# Reading an antibody's interface with a cupin

The target is a cupin from Polynucleobacter. The surface in question takes in a helix near the start of the chain, a β-strand that follows it, and neighbouring loops and strands. The binder is an antibody Fv, with a heavy and a light chain.

Target sequence: MNKDRFLQELSRLGYPDPVEVTQPPGGHLDSHTHPFAVRALVVDGYIEIESQDGLRKYEAGDMFELAYEQSHSEAYGPTGVKYLASRKK

Starting antibody: VH: EVQLVQSGAEVKKPGSSVKVSCKASGGTFEVFIISWVRQAPGQGLEWMGGYRQIRDTANYAQKFQGRVTITADESTSTAYMELSSLRSEDTAVYYCARMDRFQTYDPGDTEIKPFYWGQGTLVTVSS VL: DIQMTQSPSSLSASVGDRVTITCRASQSIDDDLNWYQQKPGKAPKLLIYDATTLQSGVPSRFSGSGSGTDFTLTISSLQPEDFATYYCQQLDEKYSTFGQGTKLEIK

Computed backbone of the complex, before any changes:
Amino acid sequence: MNKDRFLQELSRLGYPDPVEVTQPPGGHLDSHTHPFAVRALVVDGYIEIESQDGLRKYEAGDMFELAYEQSHSEAYGPTGVKYLASRKK
Amino acid sequence: EVQLVQSGAEVKKPGSSVKVSCKASGGTFEVFIISWVRQAPGQGLEWMGGYRQIRDTANYAQKFQGRVTITADESTSTAYMELSSLRSEDTAVYYCARMDRFQTYDPGDTEIKPFYWGQGTLVTVSS
Amino acid sequence: DIQMTQSPSSLSASVGDRVTITCRASQSIDDDLNWYQQKPGKAPKLLIYDATTLQSGVPSRFSGSGSGTDFTLTISSLQPEDFATYYCQQLDEKYSTFGQGTKLEIK
Repeated sequence: MNKDRFLQELSRLGYPDPVEVTQPPGGHLDSHTHPFAVRALVVDGYIEIESQDGLRKYEAGDMFELAYEQSHSEAYGPTGVKYLASRKK
Repeated sequence: EVQLVQSGAEVKKPGSSVKVSCKASGGTFEVFIISWVRQAPGQGLEWMGGYRQIRDTANYAQKFQGRVTITADESTSTAYMELSSLRSEDTAVYYCARMDRFQTYDPGDTEIKPFYWGQGTLVTVSS
Repeated sequence: DIQMTQSPSSLSASVGDRVTITCRASQSIDDDLNWYQQKPGKAPKLLIYDATTLQSGVPSRFSGSGSGTDFTLTISSLQPEDFATYYCQQLDEKYSTFGQGTKLEIK
């Protein structure tokens, strides 16, 4: 998915404009939740997300989403990850 | 580290226009929202408008709609505010500022975008 | 445009006093409200964001409360460096409005 299509989808679904997030090389976060829904487009590196739906890997050009309060854990690639994230309360 | 550096002070005649620049250094300019805020001598802060670089769009306060134009040049990481049909009441210090909505706490997403202000640009309108 | 009304417009107080400043929005803004301190000749300084969250490096005597339409900035024990003008600000990703300001002066 390219950035323009990602931005169009955010607007259609009522998500605010995204912000850039950078996570450290080889980092990891144990299972947690957010008080918001997430839609994100990976632009560099990768992120692995484990949830009720299993383990998924998202690389540059991939979009991921997390529902409001969806439980998940995160792991980042050897160069970290950079993604554009929109958060909807 | 993000810094916002504005162009120098200007003296203008009524009826003319002024264009103030605001150069951002550090950070990723693409995701910034740059706001323009003015303050007349002895008066309060007045939001004029803002520019969302990721959408390449500007939004203006109703009071300034039709007189203010906010643009940006991504290649130089510079935002501009142009105010036309100047009057003596437009004498003020003009600030650019990065004003993003803060993300709330998330251990997996700990980046908080701080607010930064330019040094201000005095524009004096006198005949 | 959302209107932000600050009260009072000016206030005299002594070092050590507890001071409160209020801000009212013309419609609900949830917690999309900041508080700033400004001293003469300087750019504003962010104190509180999202109505209640203290900005890093700001003394704990500053606190914010409220949500929806009614918001309060409190200084629990006024210090000499706190004499300044204070502004509330509503903002979202497209628009923003400042209150008219509250000048806090030494009594």

Numbering runs sequentially along each chain, not by an antibody scheme. Nothing here is measured in a lab: the structures and the verdict on each mutant come from a computer model. Each mutant is compared with the parent, the best design up to that point.

## The CDR-H2 loop

The starting antibody has no reliable placement on the target. What follows from R to M at heavy-chain position 55, in CDR-H2?

Prediction: The mutant is less likely to bind, by the model. The charge is gone, but neither version docks convincingly, so no contact can be blamed.

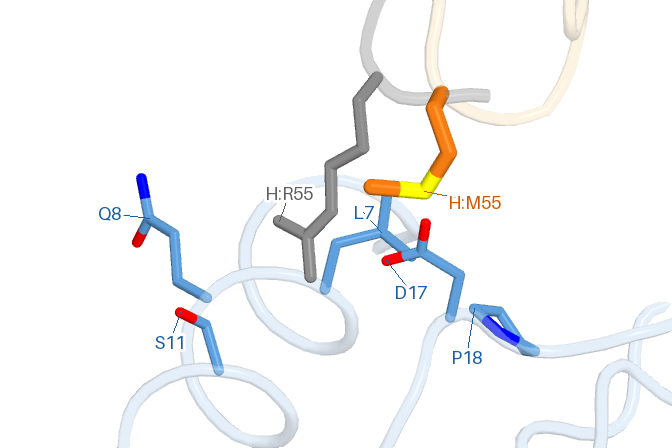
Heavy-chain R to M at position 55 near target L7, S11 and D17, with the old side chain gray, the new one orange and target residues blue. Dashes in these pictures mark polar contacts in a single prediction; the text follows the consensus of the predictions, so the two can differ.

How does R to K at heavy-chain position 55 compare?

Prediction: Predicted binding is weaker. Lysine keeps the positive charge, yet the placement stays uncertain and offers no explanation.

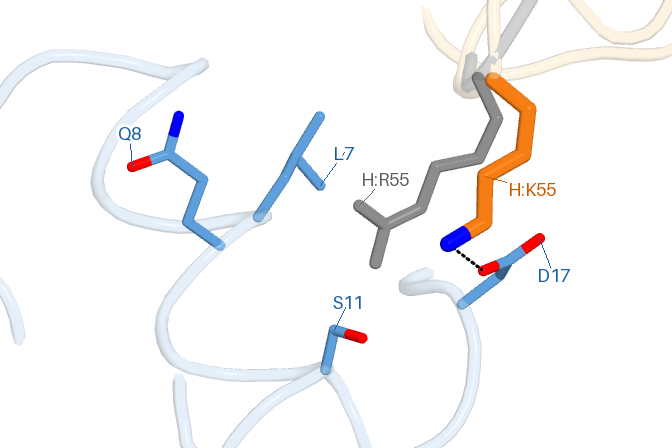
Heavy-chain R to K at position 55, with target L7, S11 and D17.

What about heavy-chain R to E at position 55, together with K to R at position 113 in CDR-H3?

Prediction: Predicted affinity is lower. One substitution reverses a charge and the other preserves one. Their effects cannot be separated, and the complex remains ill-defined.

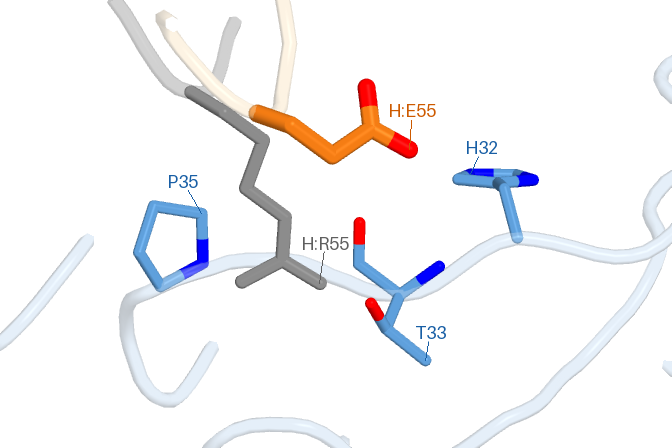
Heavy-chain R to E at position 55 near target H32, T33 and P35, with the old binder laid onto the new pose.

And R to P at heavy-chain position 55?

Prediction: The model again gives weaker binding. Proline restricts the backbone, but without a trustworthy structure that is only a possible cause. The starting antibody remains the parent.

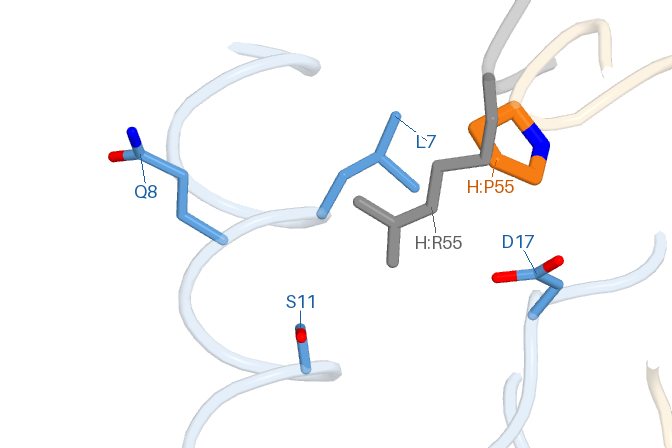
Heavy-chain R to P at position 55, with target L7, S11 and D17.

## The heavy-chain loops and the target's strand

What happens with heavy-chain F to L at position 29, in CDR-H1, and E to D at position 111, in CDR-H3?

Prediction: This mutant is more likely to bind, by the model, and becomes the parent. A defined complex now appears. Heavy-chain L29 only grazes target E20 and heavy-chain D111 makes no lasting contact, so the contacts do not explain the gain. The smaller side chains may help the loops settle.

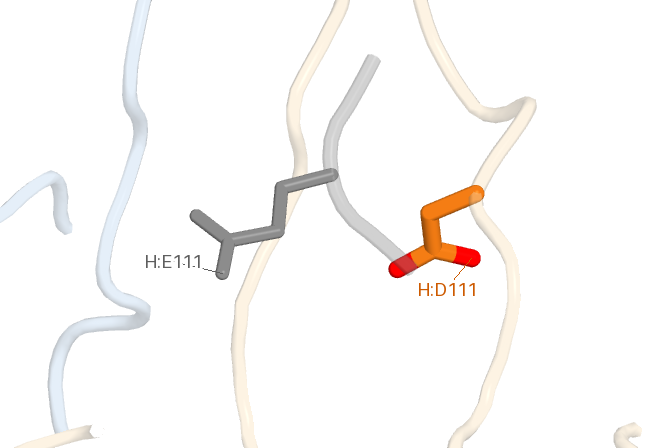
Heavy-chain E to D at position 111, with the old binder laid onto the new pose and no target residue close enough to draw.

Within heavy-chain CDR-H3, what comes of F to V at position 102 and Q to N at position 103?

Prediction: Predicted binding is about the same, and the parent stays. Position 102 goes from resting against target E20 to brushing V19 and E20. At 103, asparagine keeps the backbone hydrogen bond to target E20 and the hydrogen bond to R87, loses the backbone bond to T22, and gains packing on V21. Losses and gains may cancel.

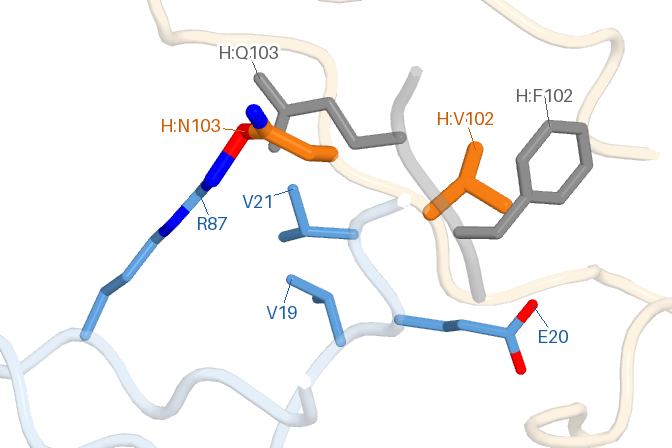
Heavy-chain F to V at position 102 and Q to N at position 103, with target V19, E20, V21 and R87.

How does Q to I at heavy-chain position 103 fare?

Prediction: Predicted affinity is higher, and the substitution is kept. Isoleucine gives up glutamine's hydrogen bond to target R87 but lies against V19 and V21, while its backbone still pairs with E20 and T22. Alternate side chains on a strand point the same way, so the target's valines form a nonpolar patch that probably suits a branched hydrocarbon. Nearby, heavy-chain Y105 gains contact with target P24, while heavy-chain R101 loses its backbone bond to E20 and approaches the like-charged R87.

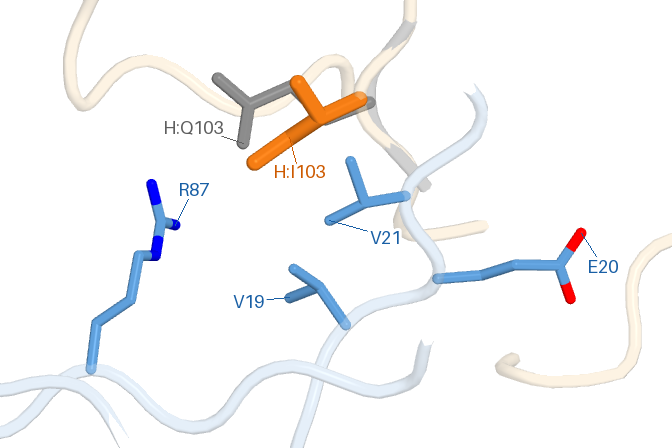
Heavy-chain Q to I at position 103, with target V19, E20, V21 and R87.

What is the effect of heavy-chain I to F at position 54 with T to W at position 104?

Prediction: Predicted binding is far weaker, and the mutant is dropped. In the parent, heavy-chain I54 nestles against target L7, D17 and P18, and heavy-chain T104 hydrogen-bonds to the backbone of target T22. The mutant has no dependable placement. Either aromatic side chain could be too bulky.

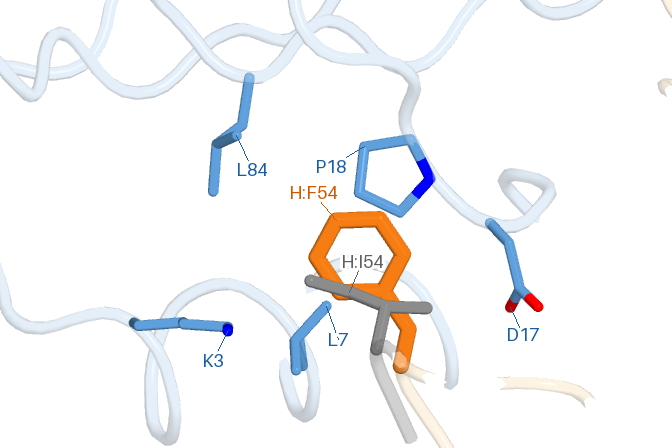
Heavy-chain I to F at position 54, with target K3, L7, D17, P18 and L84.

What about heavy-chain D to R at position 56, in CDR-H2, with D to L at position 109, in CDR-H3?

Prediction: The model gives stronger binding, and both substitutions carry forward. Position 56 holds no stable contact before or after. At 109, aspartate touches target F36, whereas leucine reaches V21, H34 and F36 and retains the backbone hydrogen bond to R87. A nonpolar side chain plausibly suits this valine and these rings, though neither substitution is tested alone. Heavy-chain P107 also meets target L29, while heavy-chain V31 and F102 ease off target E20.

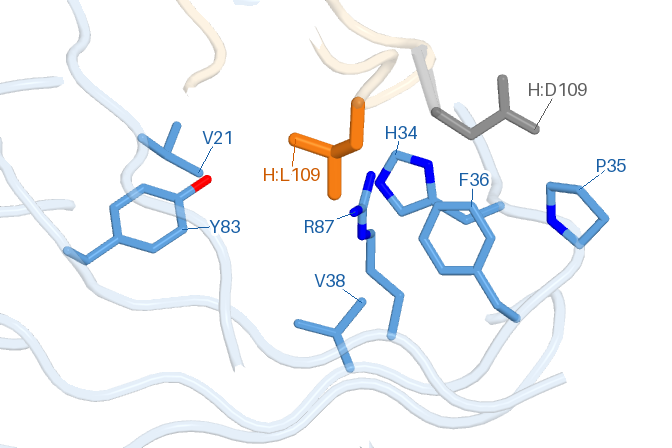
Heavy-chain D to L at position 109, with target V21, H34, F36, Y83 and R87.

What does F to Y at heavy-chain position 102 do?

Prediction: Predicted affinity is essentially unchanged, so the parent stays. Either ring just skims target E20, and the added hydroxyl finds no partner on the target.

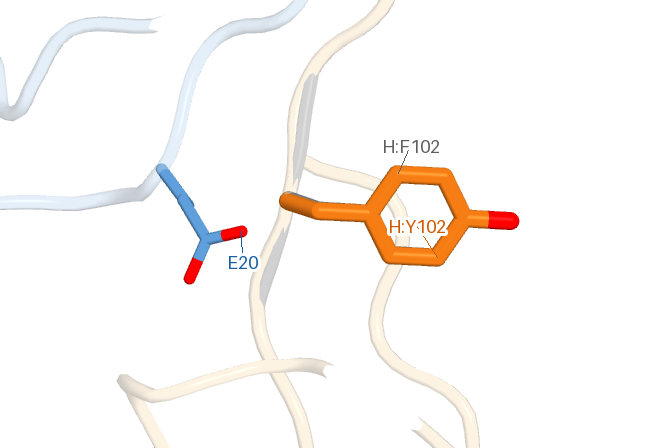
Heavy-chain F to Y at position 102, with target E20.

What follows from heavy-chain I to T at position 33, in CDR-H1, with T to L at position 104?

Prediction: The mutant is far less likely to bind, by the model, and is set aside. Position 33 makes no sustained target contact in either form, but the antibody shifts. Heavy-chain position 104 trades its hydrogen bond to target T22 for packing on R87. Heavy-chain D100 and F102 move onto target V19, while heavy-chain E30, V31 and R55 lose contacts with target E20, V19 and L7, respectively. Either substitution could drive the shift.

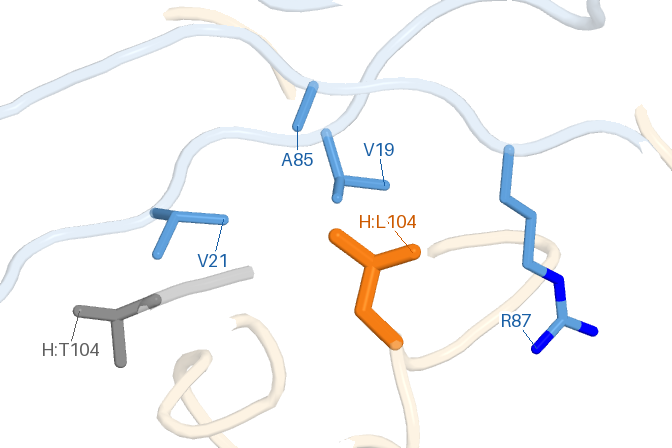
Heavy-chain T to L at position 104 near target V19, V21, A85 and R87, with the old binder laid onto the new pose.

## CDR-H2 and the target's helix

How does the parent respond to heavy-chain R to N at position 55 with D to L at position 106?

Prediction: Predicted affinity is far lower. The parent's heavy-chain R55 lies against target L7, hydrogen-bonds to its backbone and to S11, and forms a salt bridge with D17. Heavy-chain D106 only brushes target Q23 and L29. The mutant cannot be placed reliably. Losing arginine's network is a plausible cause, although the other substitution may contribute.

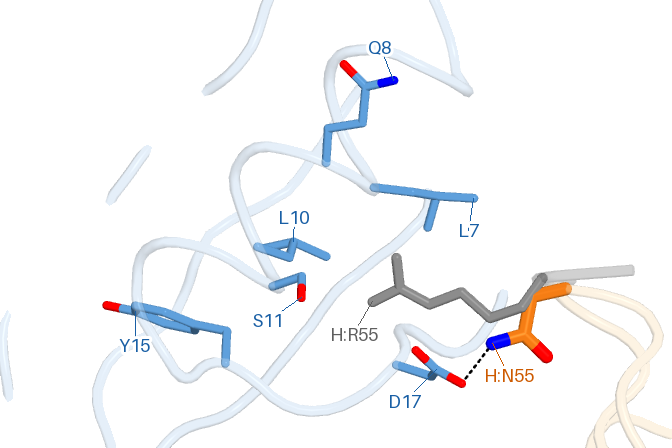
Heavy-chain R to N at position 55, with target L7, S11, Y15 and D17.

What does R to M at heavy-chain position 55 do by itself in this parent?

Prediction: Binding is predicted to be far weaker, and the defined complex is lost. Methionine is long like arginine but cannot reproduce its hydrogen bonds or salt bridge, which this parent seems to need.

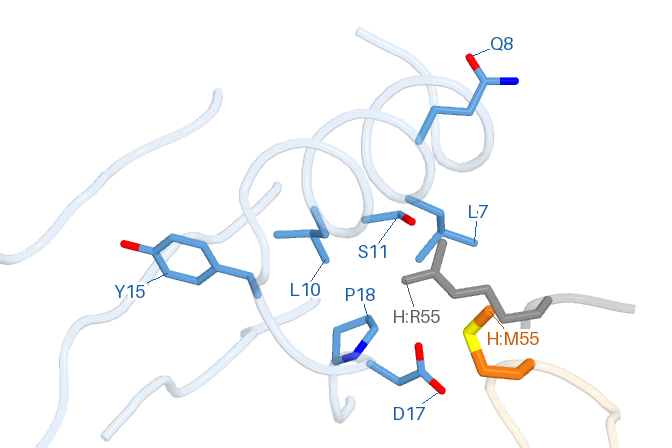
Heavy-chain R to M at position 55, with target L7, S11, D17 and P18.

And heavy-chain R to M at position 55 with light-chain L to D at position 91, in CDR-L3?

Prediction: By the model, the mutant is about as likely to bind as the parent, which stays. Methionine replaces arginine's polar network with packing on target L7 and D17, and light-chain E93 lets go of target D17. Light-chain position 91 has no regular target contact either way, so its apparent compensation for methionine is presumably indirect.

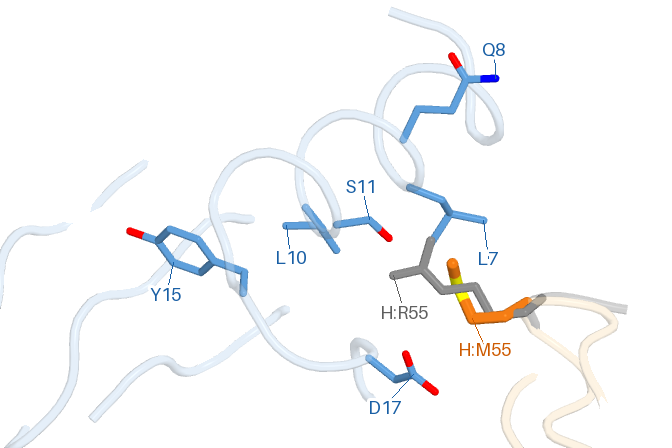
Heavy-chain R to M at position 55, with target L7, S11, Y15 and D17.

What about heavy-chain R to M at position 55 with P to H at position 114, in CDR-H3?

Prediction: Predicted binding is stronger, and this mutant becomes the parent. Methionine again rests on target L7 and D17 in place of arginine's polar bonds. Since methionine alone fares badly in the same parent, the substitution at 114 makes the difference here. Neither proline nor histidine there holds a target contact, so the contacts cannot say why. Removing proline may free the base of CDR-H3 to adjust.

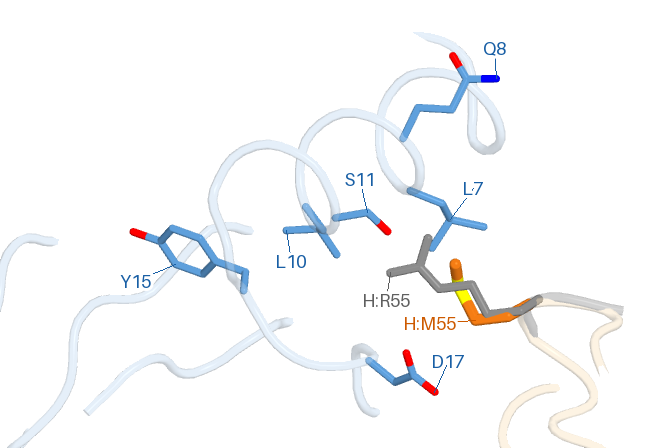
Heavy-chain R to M at position 55, with target L7, L10, S11 and D17.

## Along the target's strand

What comes of I to L at heavy-chain position 103?

Prediction: Predicted affinity is lower, so isoleucine stays. Leucine keeps the backbone pairing with target E20 and T22 and the packing on V21, but misses V19. Heavy-chain Y105 and P107 lose backbone hydrogen bonds to target T22 and H34, respectively, and heavy-chain L109 leaves target V21. The two side chains are isomers, so shape probably matters: isoleucine branches nearer the backbone and favors an extended strand.

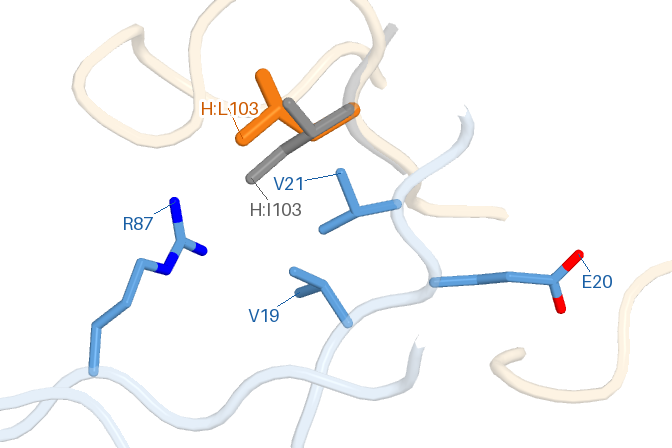
Heavy-chain I to L at position 103, with target V19, E20, V21 and R87.

How does heavy-chain E to Y at position 30, in CDR-H1, fare with D to E at position 111?

Prediction: The model makes this mutant less likely to bind, and the parent stays. Position 30 gives up a salt bridge with target K3 to lie against E20, V43, K82 and L84, and CDR-H1 gains backbone hydrogen bonds to target E20. Position 111 keeps the salt bridge it now has with target R87 and adds packing on V19. However, heavy-chain I54, Y105 and L109 lose contacts with target D17, T22 and V21, respectively. The new contacts apparently fail to repay those lost, and neither substitution can be singled out.

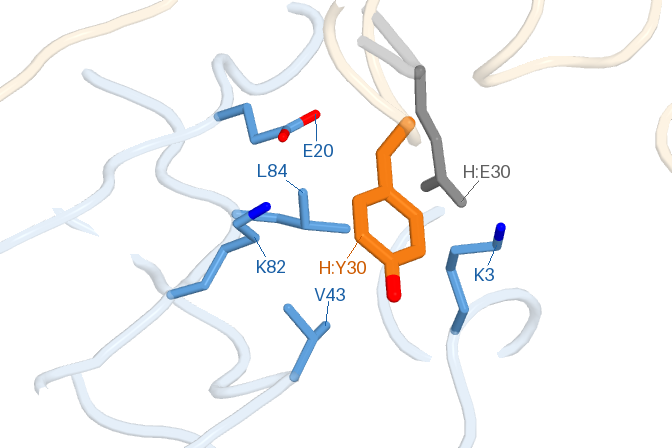
Heavy-chain E to Y at position 30, with target K3, E20, V43, K82 and L84.

What does T to L at heavy-chain position 104 do on its own?

Prediction: Predicted binding is stronger, and the substitution is kept. In this parent threonine scarcely reaches target T22 and Q23, whereas leucine sits against T22. Heavy-chain Y105 settles onto target T22 and Q23 and leaves L29, and the backbone hydrogen bond to Q23 passes from heavy-chain Y105 to D106. Leucine probably seats the loop more closely. Its earlier poor showing may therefore reflect the accompanying substitution at heavy-chain position 33, or the different parent.

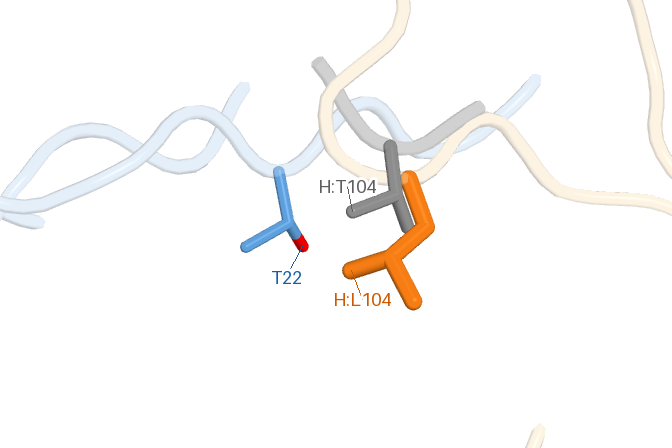
Heavy-chain T to L at position 104, with target T22.

## The whole interface

This last mutant is the best overall, with far stronger predicted binding than the start and a confidently modelled interface. It carries heavy-chain L29, M55, R56, I103, L104, L109, D111 and H114, with the light chain unchanged.

Final antibody: VH: EVQLVQSGAEVKKPGSSVKVSCKASGGTLEVFIISWVRQAPGQGLEWMGGYRQIMRTANYAQKFQGRVTITADESTSTAYMELSSLRSEDTAVYYCARMDRFILYDPGLTDIKHFYWGQGTLVTVSS VL: DIQMTQSPSSLSASVGDRVTITCRASQSIDDDLNWYQQKPGKAPKLLIYDATTLQSGVPSRFSGSGSGTDFTLTISSLQPEDFATYYCQQLDEKYSTFGQGTKLEIK

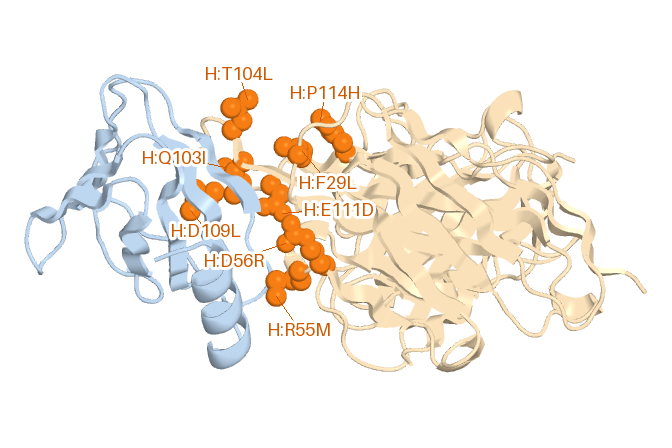
The whole final complex, with the target pale blue, the binder pale orange and side chains that differ from the start as orange spheres.

The predictions favor a CDR-H3 that pairs backbone to backbone with the target's strand at E20 and T22 and covers it with nonpolar side chains. On the heavy chain, that means β-branched I103 over target V19 and V21, L104 on T22, Y105 along T22 to P24, and L109 against V21, H34 and F36.

Toward the helix, the favored design places heavy-chain I54 and M55 on target L7, but methionine is an improvement only in the company of heavy-chain H114. Complementary charges complete the interface: heavy-chain E30, R52 and D111 pair with target K3, D17 and R87, respectively. Heavy-chain position 102 appears tolerant.

The predictions argue against leucine at heavy-chain position 103 and against removing heavy-chain R55 without a compensating substitution. They also disfavor several heavy-chain combinations: aromatics at 54 and 104, threonine at 33 with leucine at 104, and tyrosine at 30 with glutamate at 111.